A lysine on a loop of the target sits where the two chains of this antibody Fv meet, hydrogen-bonded to VH and salt-bridged to VL. The target is the ATP synthase F1 epsilon subunit of an unclassified Veillonella.

Target sequence: MSEGKTMHLDVITPDKKAFSGEVKFVVVRTELGELGILPRHADLVAALEIAPLRIDLPDGTRQFMANFGGFMEIKNNVITIVTPNCELPDESTKTVPNALKHVRKNV

Starting Fv: VH: QVQLVQSGGGLVQPGGSLRVSCAASGFTFNYVGMDWVRQAPGKGFEWVGRSRNKAKDYTTEYAASVRGRFTISRHTSEDLLYLELNTVKTEDTAVYFCARDDYIISPDNKVVTFLDIWGQGTMVTVSS VL: DIQMTQSPSSVSASVGDRVIITCRASQGISKFLAWYQQKPGRAPRLLIYDASSLHSGVPSRFSGRGSGTEFTLTINSLQPEDFATYYCQQDLSLPWTFGGGTKVEIK

All structures and binding changes here come from a model's prediction of each complex, and none is measured. Numbering is sequential along each chain. Antibody residues carry VH or VL, and the rest belong to the target.

That lysine is Lys94. At the start, CDR-H3 runs along its loop, basic residues of CDR-H2 face Asp90 and Glu91, and CDR-H1 rests on the strand residues Phe19 and Leu57.

## Design 1

VH Thr28Ile + Tyr103Leu + Ile105His replaces a threonine that touches Leu57 and hydrogen-bonds to Asp59, a tyrosine lying against Pro89 and Lys105, and an isoleucine on Val96. The predicted loss is large, and the starting Fv remains the current lead. The model cannot place the variant reliably, so there are no new contacts to read. Losing the threonine hydroxyl and disturbing CDR-H3 packing may both contribute.

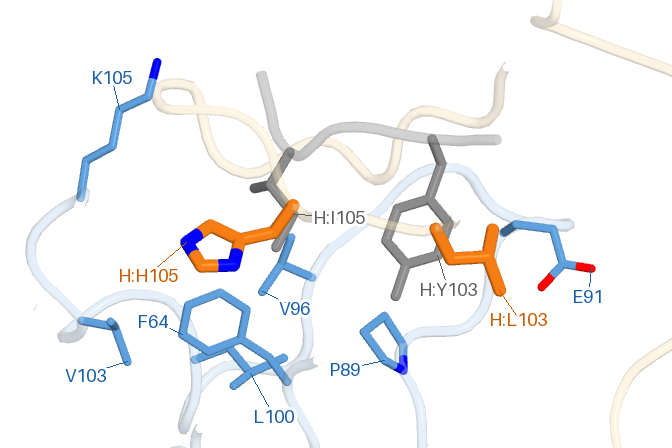
VH Ile105His and Tyr103Leu near Pro89, Val96 and Lys105, with old side chains gray, new ones orange and target residues blue. The close-ups each come from a single predicted structure, whose polar contacts are dashed; the description keeps to bonds found in a majority of the models.

## Design 2

In VH Lys56Tyr + Lys110Leu, the first lysine gives up a salt bridge with Asp90, while the second only grazes Lys94 and Val96. This design is less likely to bind, by the model, and is dropped. Its docking is uncertain, but a rigid, neutral ring may suit the acidic loop less well than a flexible lysine.

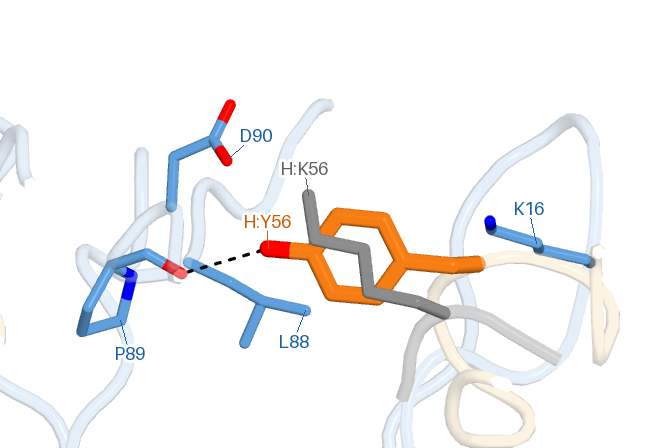
VH Lys56Tyr beside Lys16, Leu88, Pro89 and Asp90.

## Design 3

Next comes VH Asn109Gly + Val111Pro. The asparagine touches Lys101 and hydrogen-bonds to His102; the valine nestles against Pro89, Asp90 and Glu91 and pairs its backbone with that of Lys94. The result is expected to be a much weaker binder, and no dependable complex emerges. Proline lacks an amide hydrogen and restricts the backbone, which could spoil that pairing, while glycine may loosen the loop.

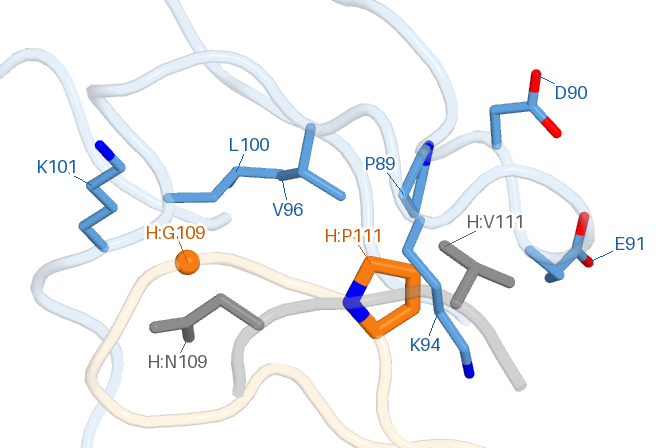
VH Val111Pro and Asn109Gly with Pro89, Glu91, Lys94 and Lys101.

## Design 4

VH Val32Phe + Lys54Gln + Lys110Leu alters a valine with no lasting contact, a lysine that brushes Ser20, and the lysine skimming Lys94 and Val96. A predicted gain follows, and this becomes the current lead.

The phenylalanine reaches Leu57 and Thr61, the glutamine lies lightly along the strand from Lys16 to Ser20, and the leucine stays peripheral. Elsewhere, VH Asp57 gains a salt bridge to Lys16 and VH Ile105 meets Pro89, while VH Thr113 loses its hydrogen bond to Lys94. Covering more of the hydrophobic Leu57 is a plausible cause, although no substitution is isolated.

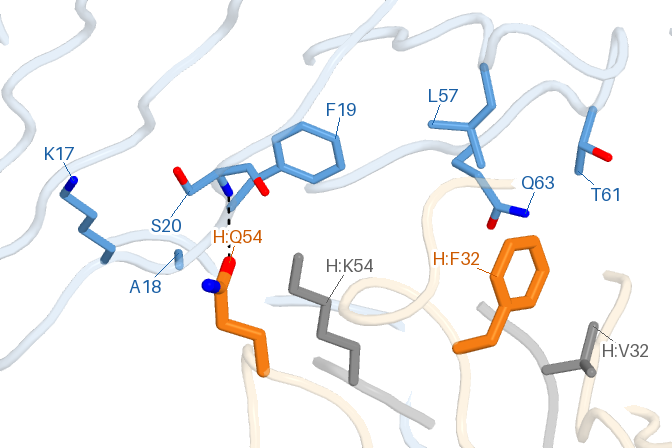
VH Lys54Gln and Val32Phe with Phe19, Ser20, Leu57 and Thr61.

## Design 5

VH Asp57Glu + Asn109Tyr + Val111Gly changes the new partner of Lys16, the asparagine against Lys101, and the valine on the Lys94 loop. By the model, binding is far less likely than for the current lead. No trustworthy pose is available, but glycine would remove the valine's packing, and the larger glutamate and tyrosine may fit poorly.

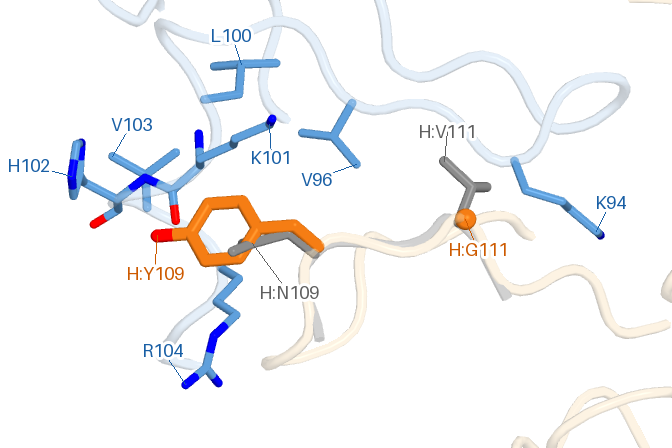
VH Asn109Tyr and Val111Gly, laid onto the earlier design's pose, near Lys94, Val96, Lys101 and His102.

## Design 6

VH Asp57Phe + Tyr103Pro + Val111Ala revisits the aspartate paired with Lys16 and the valine beside Lys94, along with the tyrosine that now hydrogen-bonds to Gln63 and touches Pro89. The outcome is a large predicted loss, with the binding mode unresolved. Phenylalanine cannot keep the salt bridge, proline may distort CDR-H3, and alanine covers less surface; any of these could be responsible.

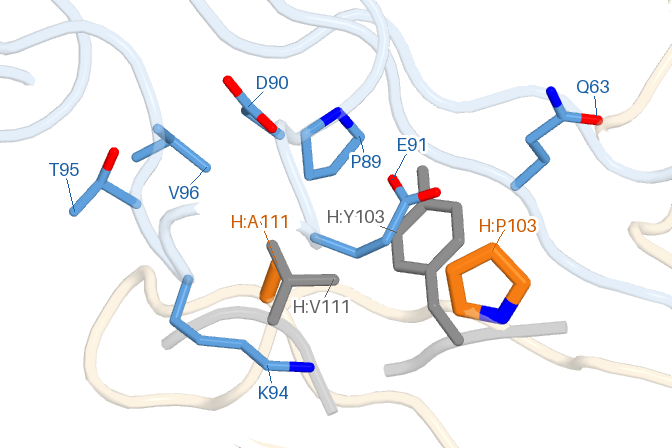
VH Val111Ala and Tyr103Pro with Gln63, Pro89, Glu91 and Lys94.

## Design 7

Both chains change in VH Gln54Glu + VL Asp91Tyr + VL Leu92Ala. The glutamine skims the Phe19 strand, the aspartate holds Lys94 by a salt bridge and a backbone hydrogen bond, and the leucine just reaches Ser92 and Lys94. The model expects a far weaker binder and finds no convincing placement. Removing the countercharge to Lys94 is a likely contributor.

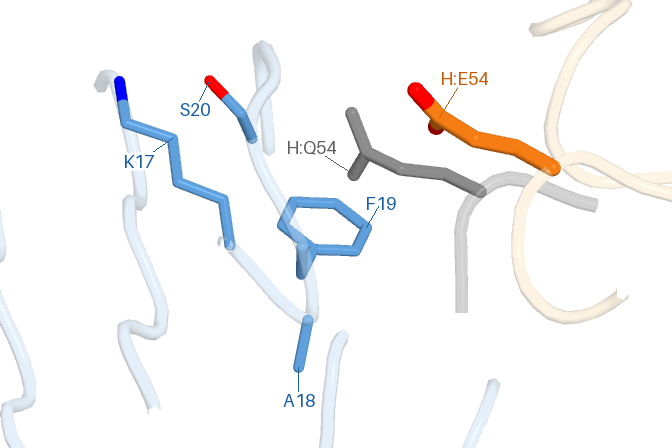
VH Gln54Glu alongside Lys17, Ala18, Phe19 and Ser20.

## Design 8

Within CDR-H3, VH Ile105Asp + Pro107Thr + Asn109Tyr replaces the isoleucine on Pro89 and Val96, a proline without a regular partner, and the asparagine on Lys101. The predicted loss is again large, and the geometry uncertain. A carboxylate is probably costly against nonpolar side chains, and removing the proline may change the loop's shape.

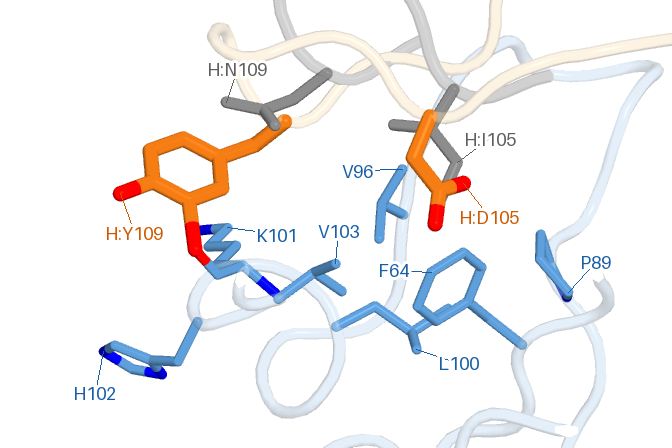
VH Asn109Tyr and Ile105Asp among Pro89, Val96, Lys101 and His102.

## Design 9

In VH Tyr31Leu + Ala55Pro + Asn109Asp, the outgoing tyrosine contacts Phe19, Leu57 and Gln63. The alanine touches Leu88 and hydrogen-bonds through its backbone to Lys16, and the asparagine rests on Lys101. This design is much more likely to bind, by the model, and takes over as the current lead.

The leucine keeps Phe19 and Leu57 and makes a backbone hydrogen bond to Gln63. The proline preserves the alanine's contacts, and the aspartate adds a bond to the His102 backbone. VH Gln54 now bonds to the Lys17 backbone, and VH Lys56 trades its Asp90 salt bridge for contact with Leu88 and the Pro89 backbone. Packing of VH Arg50 on Glu91 and VH Ile105 on Pro89 is lost. Leucine may fit the hydrophobic patch more neatly, proline may stiffen CDR-H2, and aspartate may suit the nearby lysine, but their shares cannot be separated.

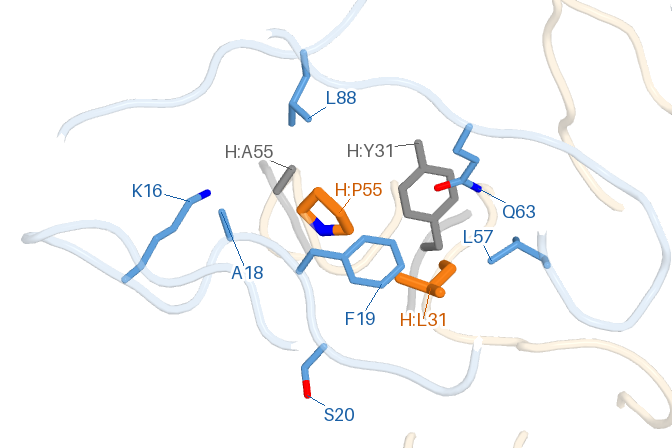
VH Tyr31Leu and Ala55Pro with Lys16, Phe19, Leu57, Gln63 and Leu88.

## Design 10

VH Thr28Glu + Arg50Asn replaces a threonine that by now only brushes Glu22 and Pro58, and an arginine hydrogen-bonded to Ser92. The pair yields a predicted gain and is carried forward. The glutamate settles against Glu22 and Pro58, the asparagine makes no persistent contact, and VH Arg52 loses its salt bridges to Asp90 and Glu91. These contacts do not readily explain the gain.

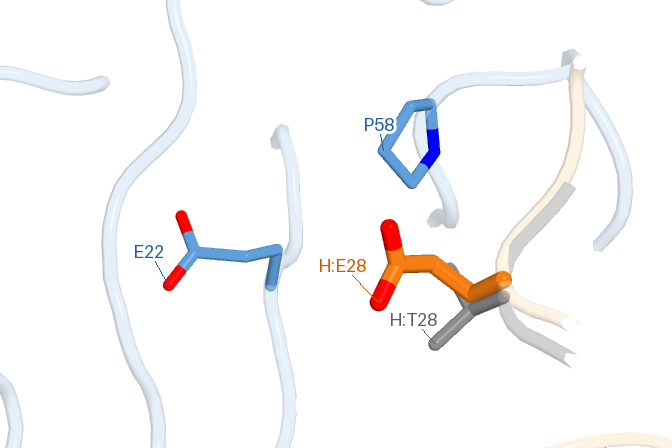
VH Thr28Glu next to Glu22 and Pro58.

## Design 11

VH Phe32Ile + VL Phe32Trp + VL Leu92Ile exchanges the ring on Leu57 and Thr61, the ring against Lys94, and the leucine at the edge of Ser92 and Lys94. Against the current lead, the predicted loss is large, and the complex is poorly defined. All three stay hydrophobic, which suggests that shape matters at one or more of these positions.

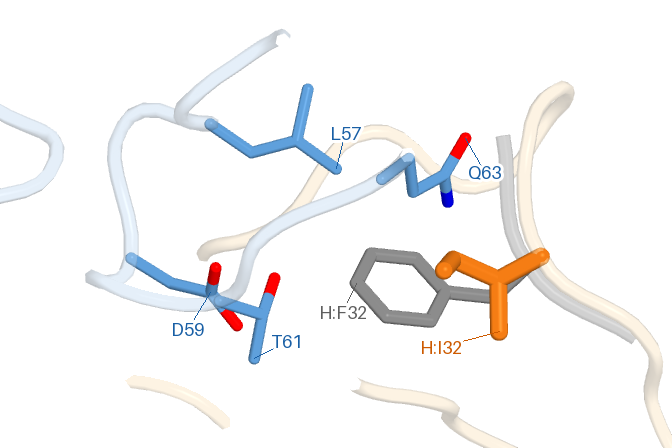
VH Phe32Ile, laid onto the earlier design's pose, with Leu57, Asp59, Thr61 and Gln63.

## Design 12

VH Leu31Phe + VH Gln54Val + VL Phe32Glu alters the leucine on Phe19 and Leu57, the glutamine now bonded to the backbones of Lys17 and Ser20, and the ring beside Lys94. A much weaker binder is expected, with no reliable orientation. Valine cannot make side-chain hydrogen bonds, a ring may crowd VH position 31, and glutamate may not compensate for lost packing against Lys94.

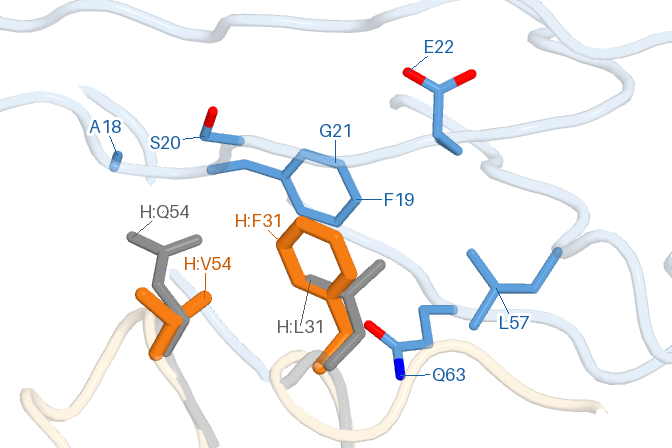
VH Leu31Phe and Gln54Val, laid onto the earlier design's pose, near Phe19, Ser20 and Leu57.

## Design 13

VH Leu110Phe + VL Asp91Tyr changes a leucine that scarcely reaches Lys94 and the aspartate salt-bridged to it. Binding becomes far less likely, by the model, and the pose is unsettled. Design 7 shares the VL substitution and the outcome, which points toward the lost salt bridge, though neither tests it alone.

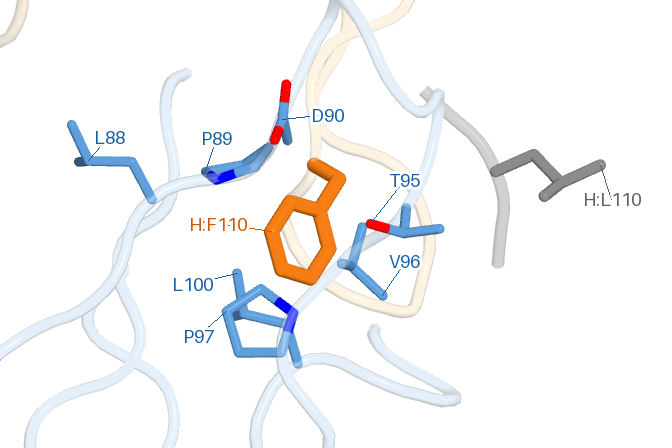
VH Leu110Phe with Pro89, Thr95, Val96 and Leu100.

## Design 14

In VH Arg100Gln + Tyr103Trp + Ile105Val, the old arginine pairs with Asp59. The tyrosine touches Gln63 and Pro89 and bonds to the Phe64 backbone, while the isoleucine lies on Phe64 and Val96. The predicted loss is large, and the new contacts cannot be trusted. The missing charge, the bulkier ring without a hydroxyl, or the shorter aliphatic chain could each weaken the fit.

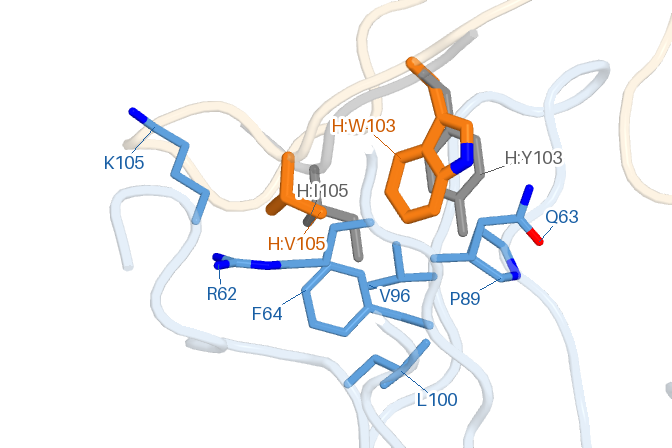
VH Tyr103Trp and Ile105Val with Gln63, Phe64, Pro89 and Val96.

## The resulting Fv

Design 10 is the best overall. Its modelled interface is confident, and it is expected to be a much stronger binder than the start. It carries VH Thr28Glu + Tyr31Leu + Val32Phe + Arg50Asn + Lys54Gln + Ala55Pro + Asn109Asp + Lys110Leu, with VL unchanged.

Final Fv: VH: QVQLVQSGGGLVQPGGSLRVSCAASGFEFNLFGMDWVRQAPGKGFEWVGNSRNQPKDYTTEYAASVRGRFTISRHTSEDLLYLELNTVKTEDTAVYFCARDDYIISPDDLVVTFLDIWGQGTMVTVSS VL: DIQMTQSPSSVSASVGDRVIITCRASQGISKFLAWYQQKPGRAPRLLIYDASSLHSGVPSRFSGRGSGTEFTLTINSLQPEDFATYYCQQDLSLPWTFGGGTKVEIK

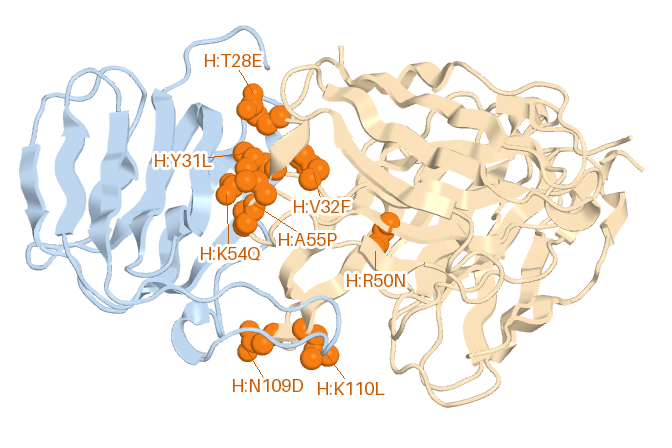
The whole final complex, with the target pale blue, the binder pale orange, and side chains that differ from the start as orange spheres.

## What this target wants

Substitutions always come in groups here, so preferences at single positions are inferred. Around Lys94, the predictions favor the charge of VL Asp91, the ring of VL Phe32, and the packing and backbone pairing of VH Val111. Over Phe19 and Leu57, they favor the hydrophobic pair VH Leu31 and VH Phe32, with VH Tyr103 and VH Ile105 covering Gln63, Phe64, Pro89 and Val96.

Elsewhere they favor VH Pro55 against Leu88 and matched polar partners: VH Gln54 for the backbone of Lys17 and Ser20, VH Asp57 for Lys16, VH Arg100 for Asp59, and VH Asp109 beside Lys101 and His102. The original salt bridges from the CDR-H2 arginines appear dispensable. The predictions argue against removing the acid beside Lys94, shrinking or rigidifying VH Val111, putting polar groups at VH position 105, and assuming that one hydrophobic side chain can stand in for another.